# An antibody Fv against a tail fiber assembly protein

The binder covers a surface made of an acidic loop, an adjoining helix with aromatic and basic side chains, and a pair of short strands. This surface belongs to a tail fiber assembly protein from Enterobacteriaceae, and the sequence shown may be a single domain of it. All structures and mutation effects described here are computed predictions, and none is measured.

Target sequence: MTIYYSPSTNGFYDDNLKNDYDINGAWPDDAMEISDRWYHYLLNKQSEGKKINPNEYGQPVVMEPEPLTDADMIRLAENQKQSLLQLVRDKTQLWSTQLSLNIISESDKKRLTEWMIYAQKVESIDTSILPVTFPEQPE

Starting design: VH: EVQLVQSGAEVKKPGSSVKVSCKASGYTFTNYYMHWVRQAPGQSLEWIGYIYPRDGSTDYNQKFKNRATLTVDNPTNTAYMELSSLRSEDTAFYYCVNLFNYPIYWGQGTLVTVSS VL: DIQLTQSPSTLSASVGDRVTITCRASESLYKYDADQLTWFQQKPGKAPKLLMYAADILESGVPSRFSGSGSGTEFTLTISSLQPDDFATYYCQQYRKLPVSFGQGTKVEVK

The predicted pose of the binder on its target:
Amino acid sequence: MTIYYSPSTNGFYDDNLKNDYDINGAWPDDAMEISDRWYHYLLNKQSEGKKINPNEYGQPVVMEPEPLTDADMIRLAENQKQSLLQLVRDKTQLWSTQLSLNIISESDKKRLTEWMIYAQKVESIDTSILPVTFPEQPE
Amino acid sequence: EVQLVQSGAEVKKPGSSVKVSCKASGYTFTNYYMHWVRQAPGQSLEWIGYIYPRDGSTDYNQKFKNRATLTVDNPTNTAYMELSSLRSEDTAFYYCVNLFNYPIYWGQGTLVTVSS
Amino acid sequence: DIQLTQSPSTLSASVGDRVTITCRASESLYKYDADQLTWFQQKPGKAPKLLMYAADILESGVPSRFSGSGSGTEFTLTISSLQPDDFATYYCQQYRKLPVSFGQGTKVEVK
Repeated sequence: MTIYYSPSTNGFYDDNLKNDYDINGAWPDDAMEISDRWYHYLLNKQSEGKKINPNEYGQPVVMEPEPLTDADMIRLAENQKQSLLQLVRDKTQLWSTQLSLNIISESDKKRLTEWMIYAQKVESIDTSILPVTFPEQPE
Repeated sequence: EVQLVQSGAEVKKPGSSVKVSCKASGYTFTNYYMHWVRQAPGQSLEWIGYIYPRDGSTDYNQKFKNRATLTVDNPTNTAYMELSSLRSEDTAFYYCVNLFNYPIYWGQGTLVTVSS
Repeated sequence: DIQLTQSPSTLSASVGDRVTITCRASESLYKYDADQLTWFQQKPGKAPKLLMYAADILESGVPSRFSGSGSGTEFTLTISSLQPDDFATYYCQQYRKLPVSFGQGTKVEVK
């Protein structure tokens, strides 16, 4: 079995299947042999979440993911802020009702207070100023 | 079976030119970069440049830029290296090789001797 | 241009010895998640033969007594137990940057 790589399709091709590809005209005309050891290395890196792309000479190589822009990081931080505020609402919903009905226990009232202080800290975070750090959650 | 078969040894006078050929077989010639490397007797290897047969693009070591010319003849699967204005320091084994690809295949080498 | 300096230039050894050859680059060879360094073996009158690439990936058919290590600017080729077939000259070669360059070679000879 010999593995070929096509820079134009960014694909790996097994020459044992070449007849099947040739029938459909699907074997790339820029296919070039790569060593089995290099193919295995690339597959291992791909399984780790790395991307494989051709370099400037058409060889398959591991390419680093594009770094996140400041705008991407701000958007992700705002999404996390809203998720944490929703978590607070979900955690405290029952206690808030018990407080309104004047049936909350002293220990649950204390926990409600801790979560409300946490929510105030989260609300006050300006996600447009990087880096963004969120406070520790109450237990 | 991949083979790179080079032309025979040459004896040249200073100031002349030499053209070494490298005939490829056993793979698709246009899909692989062809490099040229030389080795003076008892010395290390020195890269001359490459040619990509698919589009004819080349790059040269600056040391050889105005003296070396790399060409291909795709119908015959043959690469050529021409070196002009020869000097005694150009006496070396000249190799064709596909350095950017694995597996790597070397030609057998061509001895070019420059002497008066 | 990237310069490669090998040490030692010559090494005398006996069959069974552990042999270590060093290649030092004038700048980092790391790119595309790999060190762009190749090792070749050359015997007199013959073209070089590929041993390994990406600093430590052994080519098919090369005995497992050969190994590579290092990263960035410093690399080693190790022969764990020298065999008669291993007396040769060894070259490192970088492909991180054009022009492609080679170390000056390390000759491993019989003690």

Binder residues are marked HC (heavy chain) or LC (light chain) and numbered sequentially along each chain, without an antibody numbering scheme. At the start, HC lies along the target loop from D29 to S35 and surrounds target Y57. LC covers the target helix at R37, W38, Y41 and K45, and the strand from V61 to the loop at M63. Each candidate is made from, and compared with, the best design so far, called the working design.

## 1. HC F100→I

HC F100, in CDR-H3, rests against target Y57 and forms a hydrogen bond from its backbone to target Q59. Replacing it with isoleucine is predicted to be tolerated, with little change either way.

Isoleucine keeps both interactions. The backbone bond needs no particular side chain, and a branched hydrocarbon appears to cover Y57 about as well as a ring does. The starting design remains the working design.

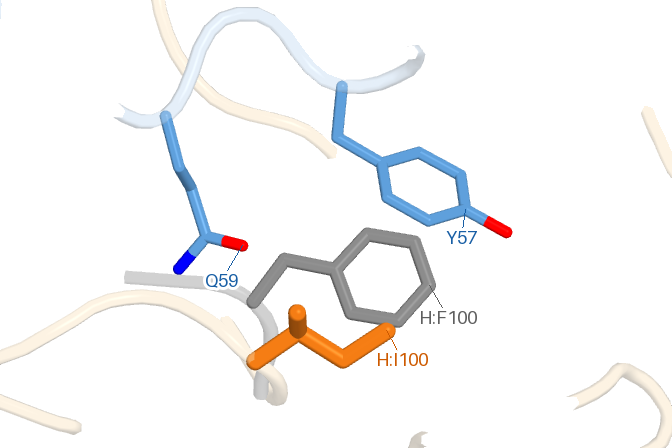
HC F100→I beside target Y57 and Q59, with the old side chain in gray, the new one in orange and target residues in blue. Each close-up shows one of several predicted models, with close polar atoms joined by dashes; the description keeps to bonds found in a majority of the models.

## 2. LC Y53→L

LC Y53 is a framework residue just before CDR-L2. It hydrogen-bonds to target S35 and the backbone of target W38, and also lies against W38. The mutation is predicted to be advantageous.

Leucine gives up the hydrogen bonds but stays against the tryptophan, while LC E59 now bonds to S35. A smaller side chain may leave room for the glutamate, whose carboxylate is a good partner for a serine hydroxyl. This candidate becomes the working design.

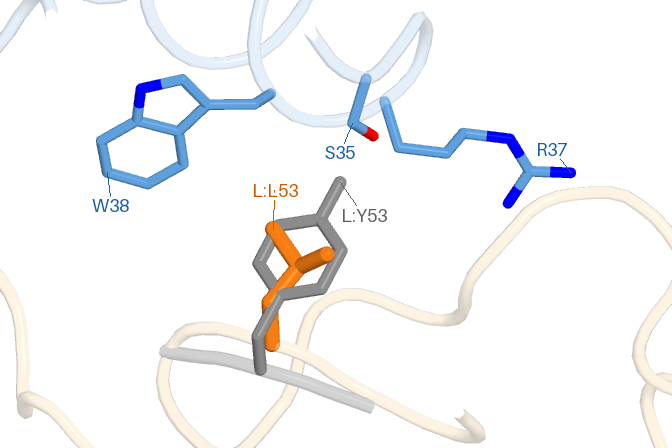
LC Y53→L with target S35, R37 and W38.

## 3. HC Y32→G

In CDR-H1, HC Y32 contacts target M32 and hydrogen-bonds to the backbone of target E33. Removing the side chain is predicted to be neutral.

Glycine only grazes M32, but HC Y27 and HC N31 now pack against that methionine, and HC Y102 packs against target S35. These neighbours may make up for the missing ring. The mutation is not carried forward.

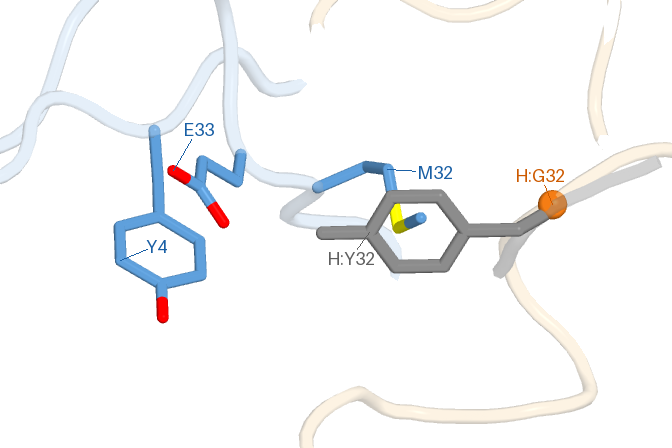
HC Y32→G with target Y4, M32 and E33.

## 4. LC D33→V

LC D33, in CDR-L1, forms a salt bridge with target K45, hydrogen-bonds through its backbone to target Y41 and touches target V62. Valine here is predicted to be severely damaging.

It lies against target V62, M63 and E64, without the salt bridge or the backbone bond. Further off, LC L53 loses target W38, LC I57 loses target R37 and LC E59 loses target S35. A nonpolar, β-branched residue probably suits this polar site poorly, and the spread of losses suggests that LC shifts on the helix. The aspartate stays.

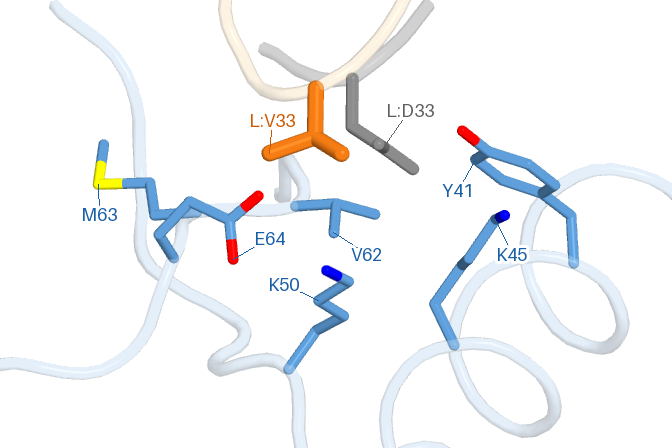
LC D33→V among target Y41, K45, K50, V62, M63 and E64.

## 5. HC Y32→R

The working design still has tyrosine at HC 32, against target M32 and bonded to the backbone of target E33. The change to arginine is predicted to be advantageous.

Arginine itself makes only marginal contact with M32. The new contacts come from CDR-H3, where HC N101 meets target M32 and Q59 and HC Y102 reaches target W38. The benefit may come from this closer seating of CDR-H3, or from a positive charge near the acidic target loop, although no salt bridge appears. The mutation joins LC Y53→L in the working design.

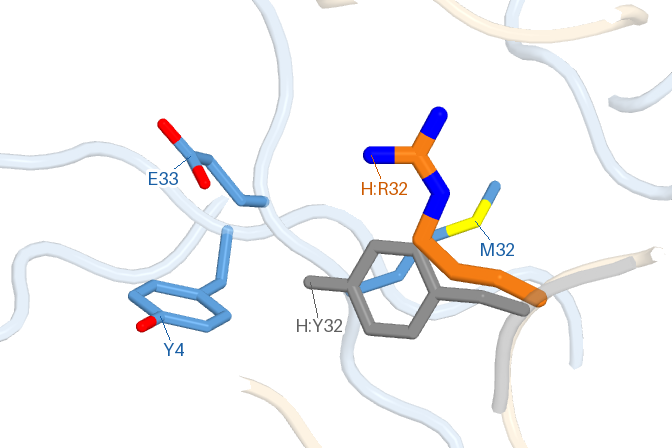
HC Y32→R with target Y4, M32 and E33.

## 6. LC Y95→I

LC Y95, in CDR-L3, just brushes target Q59. The prediction for isoleucine is that it is tolerated, without gain.

The new side chain has no stable contact with the target. Elsewhere, HC R32 gains a hydrogen bond to the backbone of target E33, and HC R54 loses its contact with target D30. The tyrosine seems to contribute little directly, and the working design is unchanged.

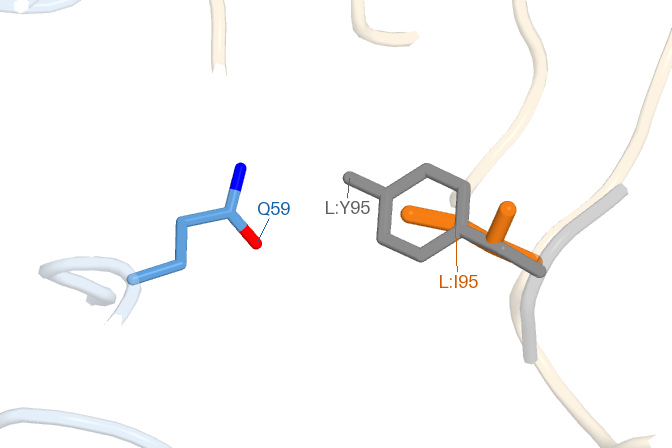
LC Y95→I near target Q59.

## 7. HC R32→L

HC R32 is only lightly in touch with target M32. Exchanging it for leucine is predicted to be damaging.

Leucine does pack against the methionine, but HC N101 loses target M32 and Q59 and bonds to the backbone of target E33 instead. LC D33 also ceases to be close to the like charge of target E64. Tyrosine and leucine both contact M32 more fully than arginine and both fare worse, so covering M32 from this position does not seem to be what counts. Loss of the charge or of the N101 packing is a likelier cause, and arginine is retained.

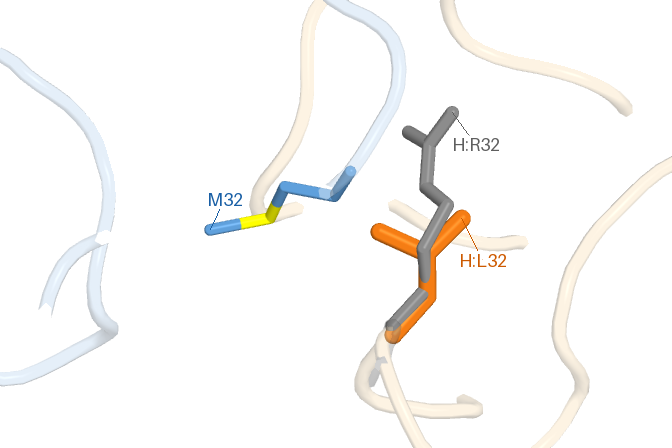
HC R32→L beside target M32.

## 8. LC A34→V

LC A34, in CDR-L1, makes glancing contact with target Y41. Enlarging it to valine is predicted to have a neutral effect.

Valine fits against target W38 and Y41. Next door, LC D33 gains packing with target K45 but loses its backbone bond to Y41. The added hydrophobic contact and the lost bond may roughly cancel, and the working design keeps alanine.

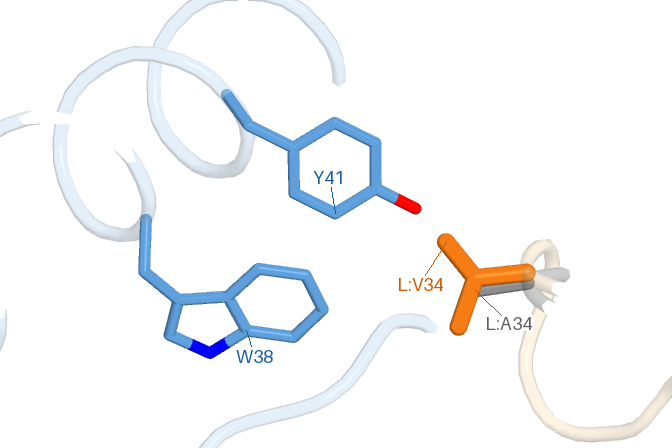
LC A34→V with target W38 and Y41, the old binder being superimposed on the new pose.

## 9. LC Y95→R

This candidate puts arginine in place of LC Y95, which lies at the edge of target Q59. The result is predicted to be damaging.

Arginine touches Q59 as lightly as tyrosine does. HC R54 loses target D30, HC N101 loses Q59, and LC D33 is no longer near target E64. Since isoleucine also loses the D30 contact and is tolerated, that loss alone is an unlikely explanation. A long, charged side chain may disturb nearby CDR-H3, though the contacts do not establish this. The candidate is set aside.

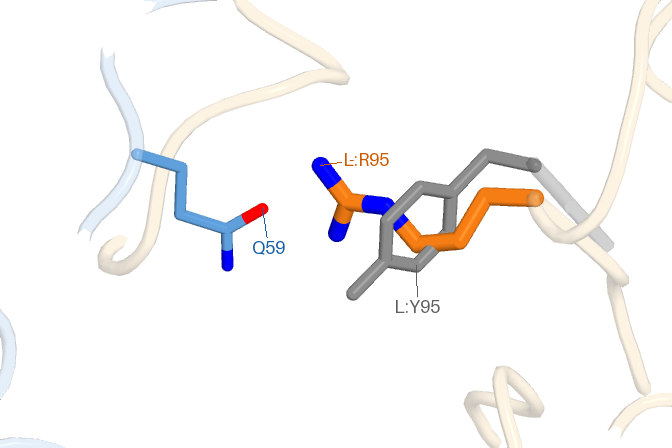
LC Y95→R near target Q59.

## 10. LC Y95→S

Serine is substituted for the same CDR-L3 tyrosine, whose contact with target Q59 is faint. This mutation is predicted to be tolerated, leaving the design about level.

Serine makes no lasting target contact, and the rest of the interface is undisturbed. Together with isoleucine, it suggests that the position needs no ring and accepts uncharged residues of differing polarity. Tyrosine remains in the working design.

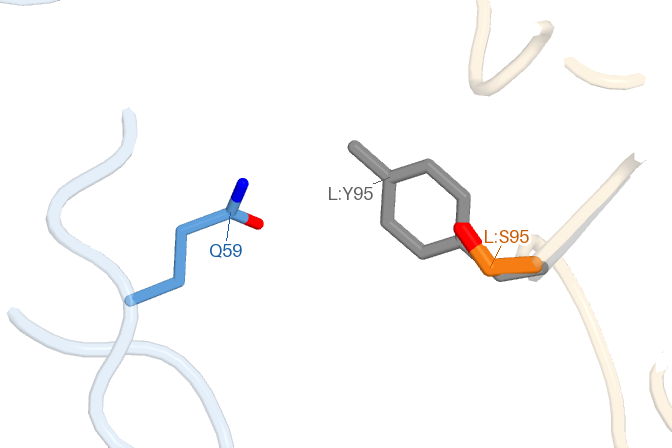
LC Y95→S near target Q59.

## 11. HC P103→Y

HC P103, in CDR-H3, sits against target E33, I34 and S35. A tyrosine in its place is predicted to be strongly damaging.

Tyrosine hydrogen-bonds to E33 and contacts E33 and S35, while HC R32 gains a salt bridge to E33 and HC Y102 touches target Q59. However, the backbone-to-backbone bond between HC Y102 and S35 disappears, as does the packing of HC N101 on target M32 and Q59. The compact, rigid proline probably holds CDR-H3 in a shape that fits the target loop, and the new side-chain bonds do not compensate. Proline is kept.

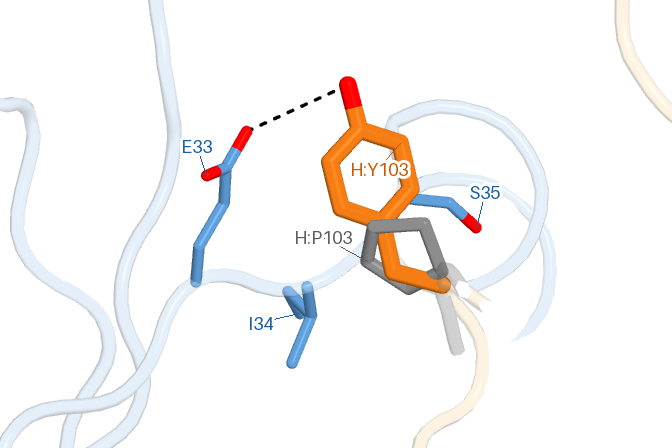
HC P103→Y with target E33, I34 and S35.

## 12. HC Y105→R

At the end of CDR-H3, HC Y105 forms a hydrogen bond with target E33. Mutation to arginine is predicted to be highly damaging.

Although its charge complements the glutamate, arginine finds no steady partner on the target. HC N101 again loses target M32 and Q59, while HC Y102 gains packing against target S35. The tyrosine ring likely positions its hydroxyl and supports the loop in a way that a flexible side chain cannot. The working design is unchanged.

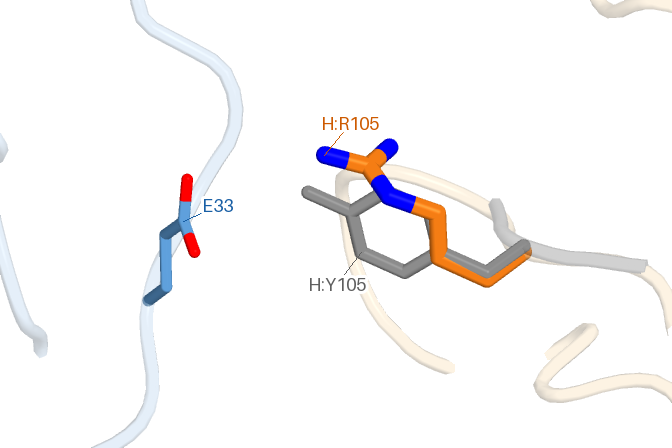
HC Y105→R near target E33.

## 13. LC D33→Q

In the current working design, LC D33 forms salt bridges with target K45 and K50, bonds through its backbone to target Y41 and touches target V62. It also lies close to the negative charge of target E64. Glutamine is predicted to be tolerated, with no clear gain or loss.

It preserves the Y41 bond and the V62 contact, packs against K50, and hydrogen-bonds to both K50 and E64. Losing the salt bridges may be offset by replacing repulsion from E64 with a hydrogen bond. Read alongside valine, this suggests that polarity matters more here than charge. The mutation is not adopted.

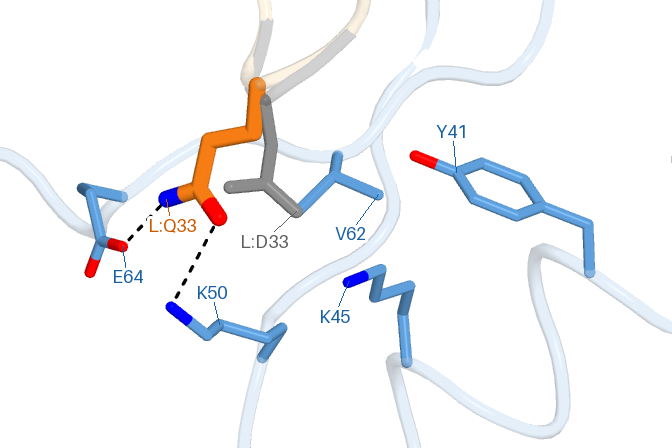
LC D33→Q among target Y41, K45, K50, V62 and E64.

## 14. LC L53→P

LC L53 lies against target W38 on the helix. For proline, the predicted effect is neutral.

Proline has no persistent contact with the target, so the packing of leucine on W38 appears dispensable. The earlier gain at this position may therefore owe more to removing tyrosine than to adding leucine. The working design keeps leucine.

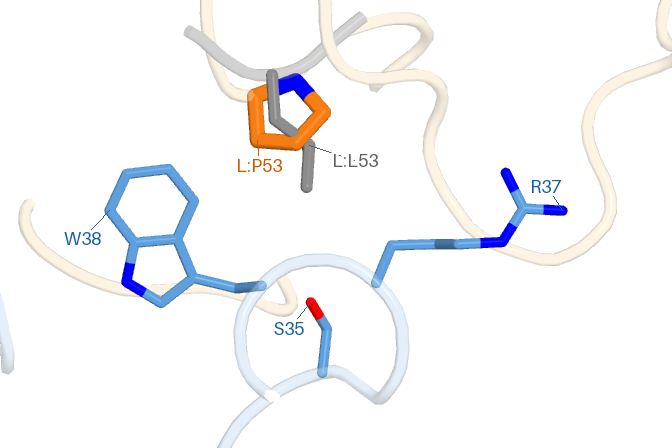
LC L53→P with target S35, R37 and W38.

## The best design and what the target favors

The best design carries LC Y53→L/HC Y32→R. It is predicted to be much better than the starting design, and its interface is modelled with confidence.

Final design: VH: EVQLVQSGAEVKKPGSSVKVSCKASGYTFTNRYMHWVRQAPGQSLEWIGYIYPRDGSTDYNQKFKNRATLTVDNPTNTAYMELSSLRSEDTAFYYCVNLFNYPIYWGQGTLVTVSS VL: DIQLTQSPSTLSASVGDRVTITCRASESLYKYDADQLTWFQQKPGKAPKLLMLAADILESGVPSRFSGSGSGTEFTLTISSLQPDDFATYYCQQYRKLPVSFGQGTKVEVK

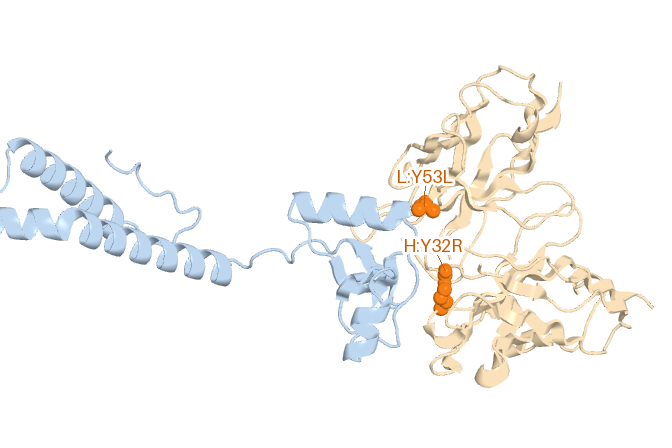
The final complex, with the target in pale blue, the binder in pale orange and the side chains that differ from the start as orange spheres.

Along the acidic target loop, the predictions favor a closely fitted CDR-H3. This means proline at HC 103, tyrosine at HC 105 bonded to target E33, HC Y102 pairing its backbone with target S35, and HC N101 against target M32 and Q59. Arginine is the preferred residue among those tried at HC 32. Target Y57 is covered by HC Y33, HC Y50 and a hydrophobic residue at HC 100, where phenylalanine and isoleucine both serve.

On the helix side, they favor a polar residue at LC 33, either aspartate or glutamine, that keeps the backbone bond to target Y41 and can engage the nearby target lysines. LC 53 does better with a side chain smaller than tyrosine, which may free target S35 for LC E59. HC N31, HC R54, LC Y32, LC I57 and LC L58 also carry contacts, but their requirements are untested.

The predictions argue most strongly against valine at LC 33, tyrosine at HC 103 and arginine at HC 105, and also against leucine at HC 32 and arginine at LC 95. On this surface, added packing or a complementary charge does not appear to pay when it disturbs the way the neighbouring loops sit on the target.